Target, a redoxin domain-containing protein: MKRLIYCALVALTLTSCTHQSSDTEARWPSVIVADSSGTEINSGDLLNGNRLVVSLWSTWCVPCRRELPQLQQFAVEHQDVSVVAVNLGDKLDSVAAYADEIGLTMPVVIDSEGRISSALGVTSVPSTIVIDSHGKVIATHVGEITADELAVLVETSS

Starting minibinder, 65 residues: SDEARARRWLRRLKAAGNEEVLDVYRRQLRHFLRARRRGDRPLERFYFRMLRHIYHRYMREVAAQ

Predicted complex (target, then binder):
Amino acid sequence: MKRLIYCALVALTLTSCTHQSSDTEARWPSVIVADSSGTEINSGDLLNGNRLVVSLWSTWCVPCRRELPQLQQFAVEHQDVSVVAVNLGDKLDSVAAYADEIGLTMPVVIDSEGRISSALGVTSVPSTIVIDSHGKVIATHVGEITADELAVLVETSS
Amino acid sequence: SDEARARRWLRRLKAAGNEEVLDVYRRQLRHFLRARRRGDRPLERFYFRMLRHIYHRYMREVAAQ
């Protein structure tokens, strides 16, 4: 009895600990992506000593389009926090046209190879992710968010 | 199979006729298929969830018309 229980517990705990621990923690990646003008940048350069708020969006997503002005309002009101809109891989011309249409002034990057979304582990649009100054994911909000809700999320996630 | 389901969703998105969602879906499908061929199961599962989300989110918008 005790020998069988002991062996089973040890095997389960070792397997669980080694496959699900901090080695899989989500972080902001350093990868080459295009911005909305088609210029290649390194996403790691968006870490500038501030926290980074990330909005995952796509042009076909109605609630995403409704949310982006809220993120821009937040960015204007909270200049100690950086904001980036990460597009899910729409065509460059579509992204550029929409950013121009609504007057976005925050950085926009296009995740054509899925390297940002996969690194963050986020499969839903719209989603908002808070990244600390060291690149660690410290909060995730799935679904539409207002500027006021985002302010609370940022205040409570540090 | 997850691949059969993902390809069925592609056919339904084609029938729905929105080029923007179709372009994004095809891109994510390529990522899914690449992860599957490589045997990268966590990444394959990630892209399957992405494909499922895109399909159901868009079809909810269609149904609300």

The site consists mostly of target loops. Trp60 lies against binder helices 2 and 3, as does Leu88. Binder helix 2 also faces Gly89 to Lys91, Ser112 and Glu113, while helix 3 covers Val62, Gly114, the helical Ser117 and Ser118, and the loop from Gly121 to Val125. All structures and binding changes here come from a model's predictions, not from measurements.

The first design applies Phe46Leu to the starting binder, the initial reference. Phe46, on helix 3, rests against target Ser117, Ser118, Gly121, Val122 and Thr123. The design ranks far worse. The binder shifts, and Leu46 meets target Leu88 and Val122 to Ser124 while leaving Ser117, Ser118 and Gly121. A branched side chain probably fits this patch less well than a flat ring.

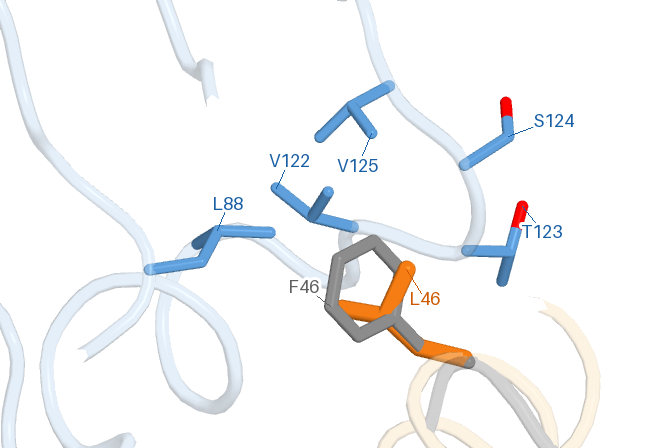
Phe46Leu with the old binder laid onto the new pose, showing the old side chain in gray, the new in orange, and target Leu88 and Val122 to Val125 in blue. Only one of the repeated predictions is pictured each time, with dashes for its possible hydrogen bonds; a bond that most other predictions lack is treated as absent in the text.

Arg49Ile replaces a helix 3 arginine that leans on target Thr123. The swap is predicted to be severely damaging. The binder can no longer be placed reliably, which the arginine's modest contact does not explain.

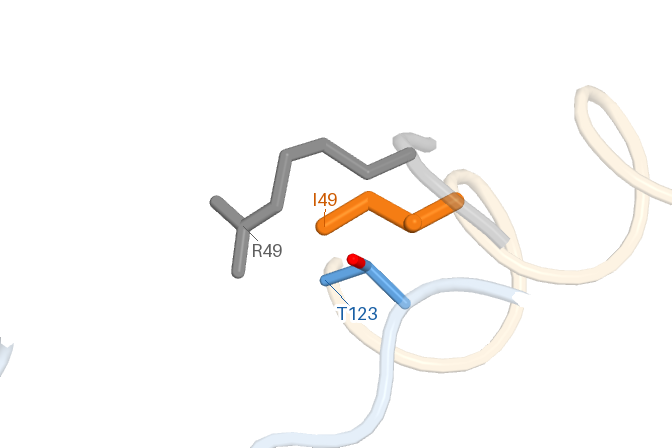
Arg49Ile beside target Thr123.

Next comes Glu20Leu/Val24Leu/Arg57Phe. Glu20 grazes target Thr59, Trp60, Asp90 and Ser94, Val24 sits against Trp60, Leu88 and Asp90, and Arg57 lies on Trp60. This design ranks far worse and has no dependable pose. Bulkier hydrophobic groups may crowd Trp60, though no single swap can be blamed.

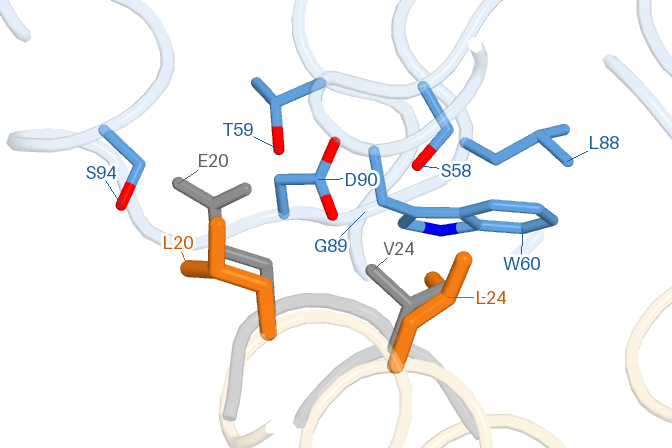
Val24Leu and Glu20Leu near target Trp60, Leu88 and Asp90.

Lys14Glu/Phe46His/Tyr58Ile changes a helix 1 lysine with no lasting target contact, the ring over target Ser117 and Ser118, and a tyrosine on Trp60. The combination ranks worse. Glu14 stays out of the interface, His46 touches only Ser118, Gly121 and Thr123, and Ile58 still reaches Trp60. Thinner packing at binder position 46 or 58 could be responsible.

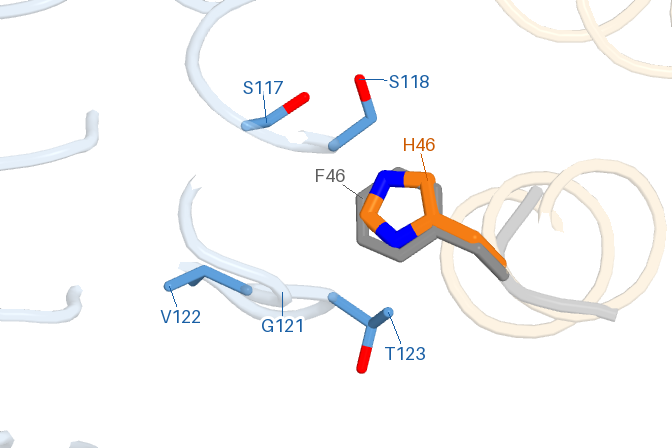
Phe46His with target Ser117, Ser118 and Gly121 to Thr123.

In Tyr47Met/Arg49His/Glu61Tyr, the outgoing tyrosine hydrogen-bonds to the backbone of target Gly114, the arginine touches Thr123, and the glutamate touches Val62. Together the swaps are predicted to be highly damaging. The binder's placement becomes uncertain, so the cause cannot be read from contacts, although losing the ring at 47 is one candidate.

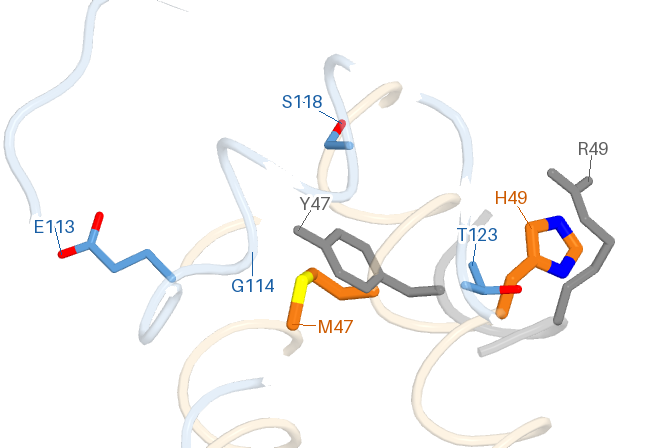
Tyr47Met and Arg49His near target Gly114 and Thr123.

Glu61Lys reverses the charge of the helix 3 residue lying against target Val62. It ranks far worse, with no convincing docked arrangement. A long, positive side chain may be unsuitable here, perhaps because binder Arg57 is only a turn away.

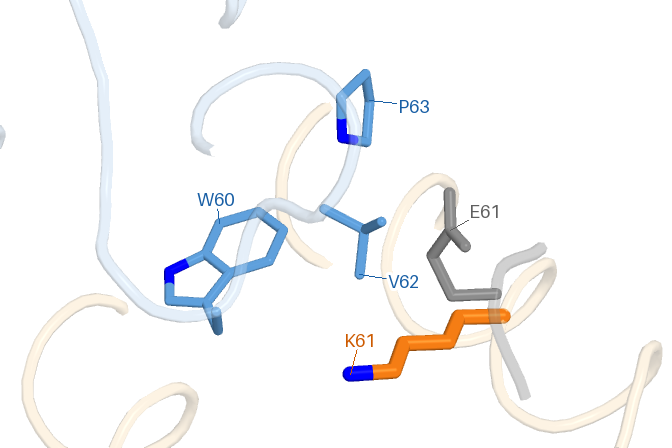
Glu61Lys beside target Trp60, Val62 and Pro63.

Val24Ala/Arg27Lys/Arg57Met alters two residues on target Trp60, along with Arg27, which hydrogen-bonds to the backbones of target Gly89 and Ser112. The result ranks far worse than the reference. Ala24 keeps Trp60 but loses Leu88 and Asp90, and Lys27 holds only Gly89. Met57 touches target Trp60, Cys61 and Val125, while binder Tyr47 and Tyr58 lose their contacts. These scattered losses plausibly outweigh what methionine adds.

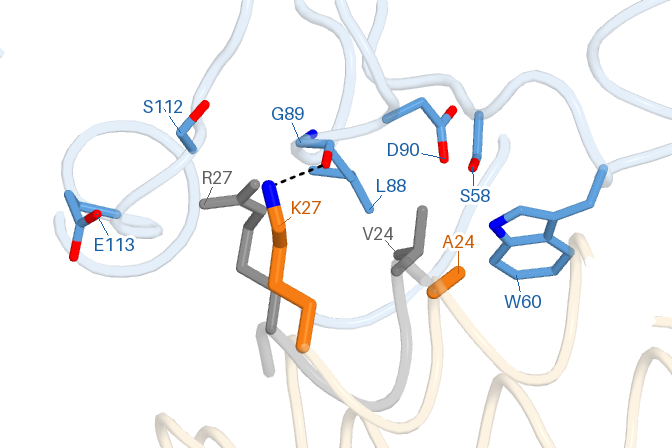
Val24Ala and Arg27Lys among target Trp60, Leu88, Gly89 and Ser112.

Glu61Gln puts a neutral amide in place of the carboxylate next to target Val62. The swap is predicted to be advantageous, and this design becomes the reference. Gln61 stays on Val62, adds target Cys61, and hydrogen-bonds to the backbones of Trp60 and Val62. Glutamine has the reach of glutamate but can also donate hydrogen bonds, without lysine's positive charge, which likely suits this stretch of backbone.

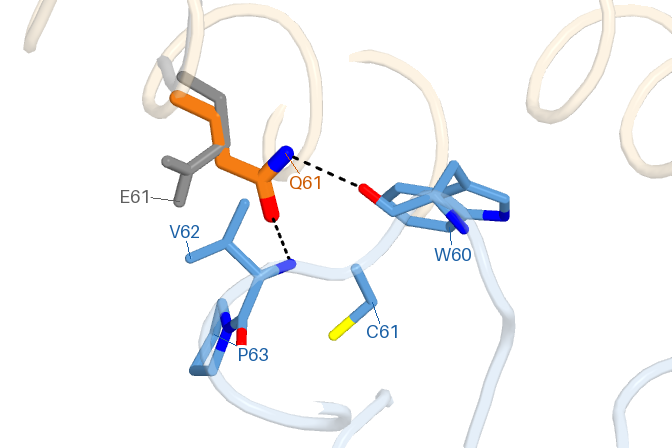
Glu61Gln with target Trp60, Cys61, Val62 and Pro63.

On that background, Arg27Leu/Phe46Gln/Tyr58Asp replaces the arginine at target Gly89 and Ser112, the ring over Ser117 and Ser118, and the tyrosine on Trp60. The design ranks far worse and yields no trustworthy pose. Exchanging two aromatic rings for polar groups may remove too much packing surface.

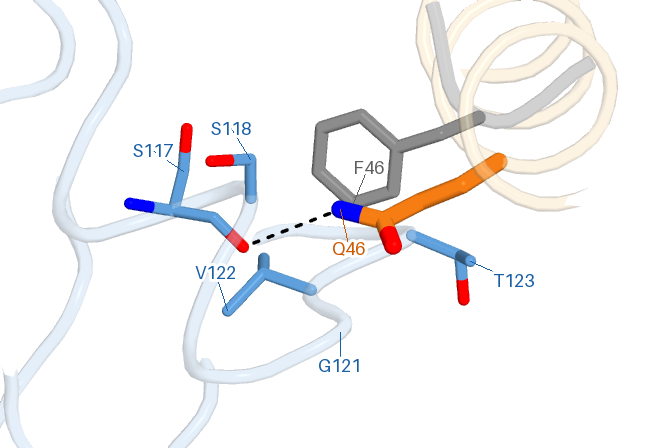
Phe46Gln facing target Ser117, Ser118 and Gly121 to Thr123.

Phe46Gly/Tyr47Gly/Met50Leu changes neighbors on helix 3: Phe46 over the target serines, Tyr47 at Gly114, and Met50 between Leu88 and Thr123. This set is predicted to be severely damaging. No reliable placement emerges, probably because paired glycines both remove side-chain contacts and loosen the helix. The effect of Leu50 cannot be separated out.

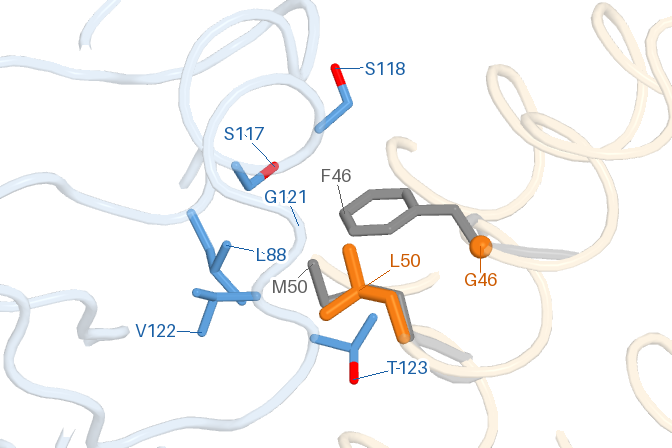
Phe46Gly and Met50Leu, laid onto the earlier design's pose, near target Leu88, Ser117, Ser118 and Thr123.

The next design is Asp23His/Phe46His/Tyr47Phe. Asp23 forms a salt bridge with target Lys91, Phe46 covers the serines and Gly121 to Thr123, and Tyr47 bonds to the Gly114 backbone. It ranks better, so all three swaps join Gln61 in the reference. His23 lies against target Asp90 and Lys91, and Phe47 rests on Gly114. His46 hydrogen-bonds to Ser117 and the Ser118 backbone while keeping Thr123. Binder Arg27 also gains a hydrogen bond to Ser112, and Arg57 reaches Pro63.

A polar ring seems well matched to the serines. However, His46 made neither bond in Lys14Glu/Phe46His/Tyr58Ile, so its value may depend on its neighbors, and the credit belongs to the set.

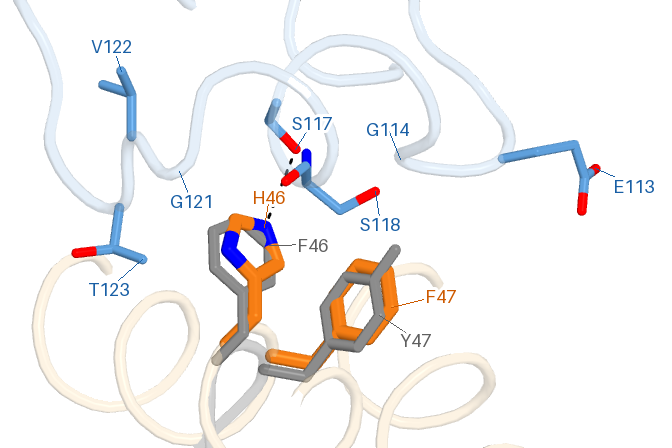
Phe46His and Tyr47Phe with target Gly114, Ser117, Ser118 and Thr123.

His31Leu replaces a helix 2 histidine that bonds to the backbone of target Ser112 and touches Glu113. The design ranks about level, and the reference stays. Leu31 keeps the Glu113 contact without the hydrogen bond, suggesting that this bond contributes little.

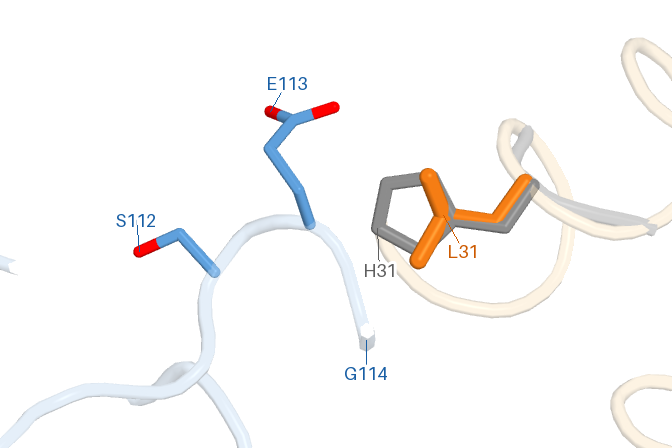
His31Leu beside target Ser112, Glu113 and Gly114.

Glu20Gln/Arg34Tyr/Arg49Leu involves the glutamate at the edge of the site, an arginine salt-bridged to target Glu113, and the arginine on Thr123. The swaps are predicted to be tolerated, with no gain, and are not kept. Gln20 remains peripheral, Tyr34 finds no stable partner, and Leu49 still meets Thr123. The salt bridge appears dispensable, as exposed ones often are.

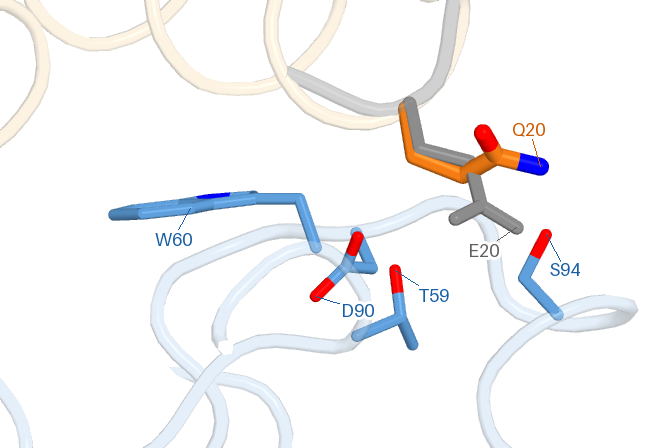
Glu20Gln near target Thr59, Trp60, Asp90 and Ser94.

In Val24Thr/Arg27Ile/Ile54Val, the original valine and isoleucine both contact target Trp60 and Leu88, while the arginine bonds to Gly89 and Ser112. The ranking is essentially unchanged, and the reference holds. Thr24 hydrogen-bonds to Trp60 and Asp90 and still touches Leu88, Ile27 only brushes the target, and Val54 keeps Trp60 alone. The new polar contacts may offset those lost.

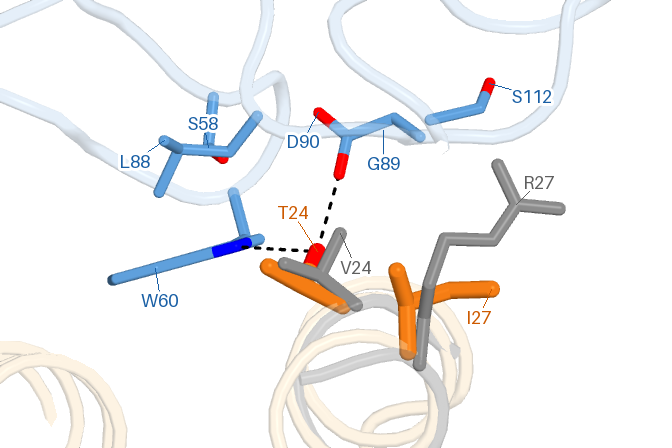
Val24Thr and Arg27Ile among target Trp60, Leu88, Asp90 and Ser112.

Glu20Asp/Phe47Tyr/Ile54Ala shortens the peripheral glutamate, returns a hydroxyl to the ring on target Gly114, and trims the isoleucine on Trp60 and Leu88. This design ranks far worse. Asp20 stays marginal, Tyr47 bonds to the Glu113 backbone, and His46 loses its bond to Ser118. Binder Ala54, Val24 and Gln28 all lose their hold on target Leu88. Uncovering that leucine is a plausible cause, though the swaps are not tested separately.

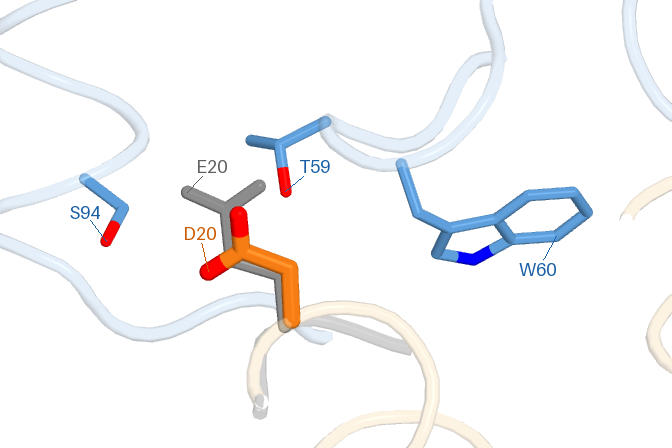
Glu20Asp near target Thr59, Trp60 and Ser94.

Gln28Val exchanges a helix 2 amide that hydrogen-bonds to the backbone of target Leu88. It is predicted to be tolerated, ranking about the same, and is not carried forward. Val28 makes no persistent contact and binder Val24 slips off Leu88, so neither interaction seems essential while the others remain.

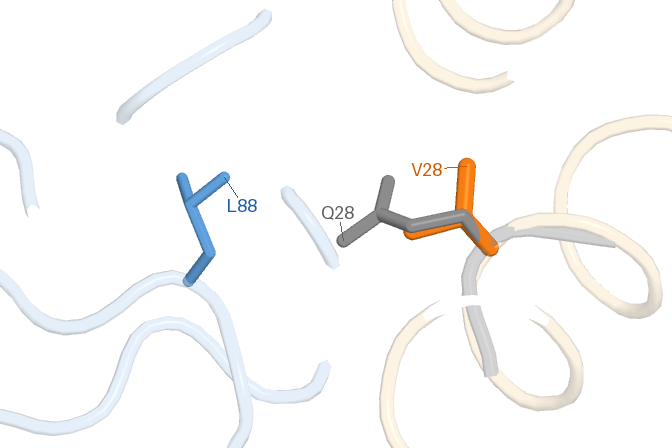
Gln28Val beside target Leu88.

Glu20Asn/His23Ile/Arg27Leu runs along helix 2, covering the edge position, the histidine on target Asp90 and Lys91, and the arginine bonded to Gly89 and Ser112. It ranks alongside the reference, which is retained. Asn20 skims the surface, Ile23 touches Lys91, and Leu27 lies against Gly89 and Ser112. Nonpolar contact can apparently stand in for the arginine's hydrogen bonds.

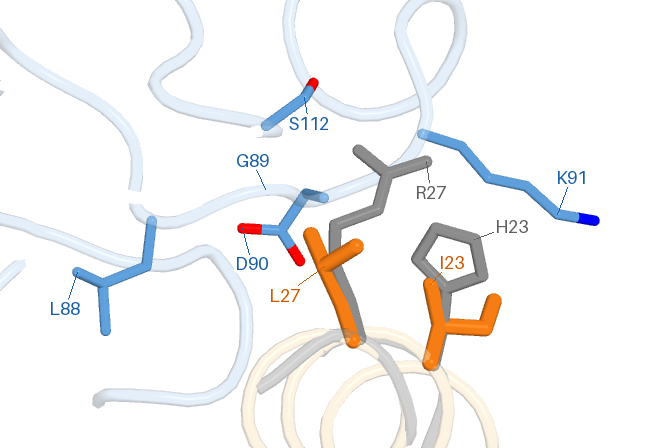
Arg27Leu and His23Ile with target Gly89, Asp90, Lys91 and Ser112.

Glu20Arg/Val24Thr/Phe47Ile changes the edge glutamate, the valine on target Trp60, Leu88 and Asp90, and the ring on Gly114. The combination is predicted to be strongly damaging. Arg20 hardly engages, Thr24 again bonds to Trp60 and Asp90 but no longer packs against the tryptophan, and Ile47 loses steady contact with the target. Since Thr24 was tolerated in another design, the missing ring or the charge reversal at 20 is the likelier cause.

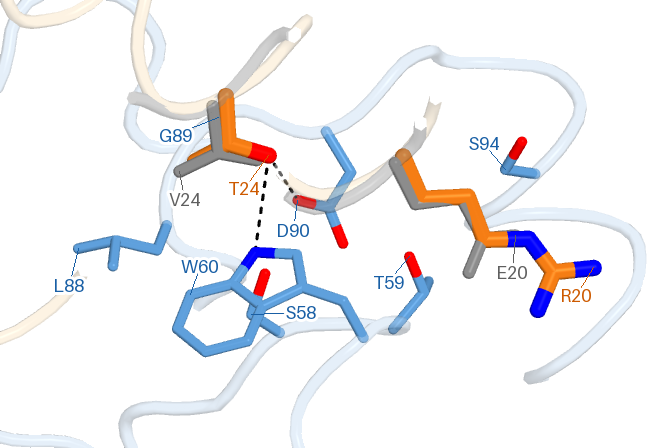
Val24Thr and Glu20Arg near target Thr59, Trp60, Leu88 and Asp90.

Arg49Ile is now applied to the current reference, where the arginine still touches target Thr123. It ranks about the same and is not adopted. Ile49 keeps the Thr123 contact. The same swap left the starting binder without a reliable pose, so the swaps kept since then may make the interface less dependent on this position.

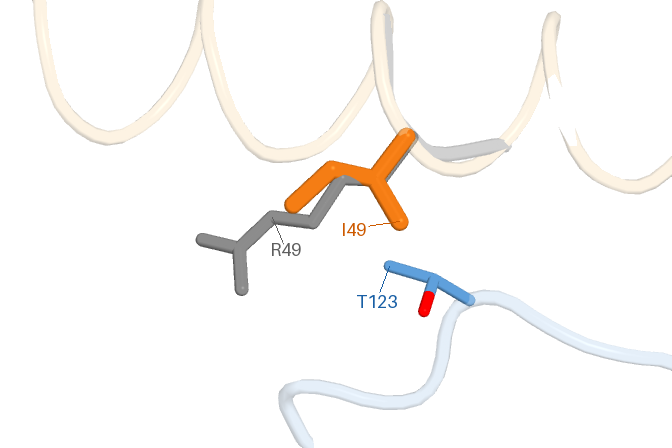
Arg49Ile next to target Thr123.

The best design overall carries Asp23His/Phe46His/Tyr47Phe/Glu61Gln. It ranks far better than the start, and its interface is predicted with confidence.

Final sequence: SDEARARRWLRRLKAAGNEEVLHVYRRQLRHFLRARRRGDRPLERHFFRMLRHIYHRYMRQVAAQ

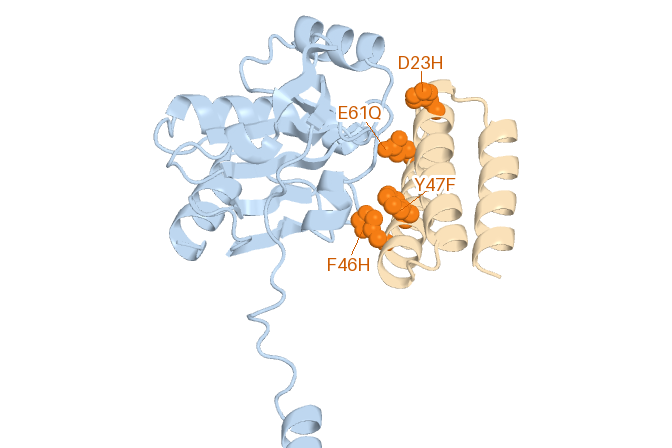
The final complex, with the target in pale blue, the binder in pale orange, and side chains that differ from the start as orange spheres.

The predictions favor a binder that surrounds target Trp60 with Val21, Val24, Ile54, Arg57 and Tyr58, and covers target Leu88 with Val24, Met50 and Ile54. Threonine at 24 and valine at 54 are tolerated in one combination, whereas designs with alanine at either position, or with Arg57 or Tyr58 replaced, rank poorly, always alongside other swaps. Binder Val21 and His53, the latter lying along target Thr123 to Val125, are never varied.

The clearest single preference is for a neutral hydrogen-bond donor, glutamine, at binder position 61, facing the backbone of target Trp60 and Val62. The predictions also favor rings at 46 and 47, best as histidine against the target serines and phenylalanine on Gly114, accompanied by His23. Binder positions 27, 28, 31 and 34 look more permissive, as does 49 once the four retained swaps are present. The changes to avoid for predicted binding are lysine at 61, nonaromatic residues at 46 or 47, and combinations that thin the packing around target Trp60 and Leu88.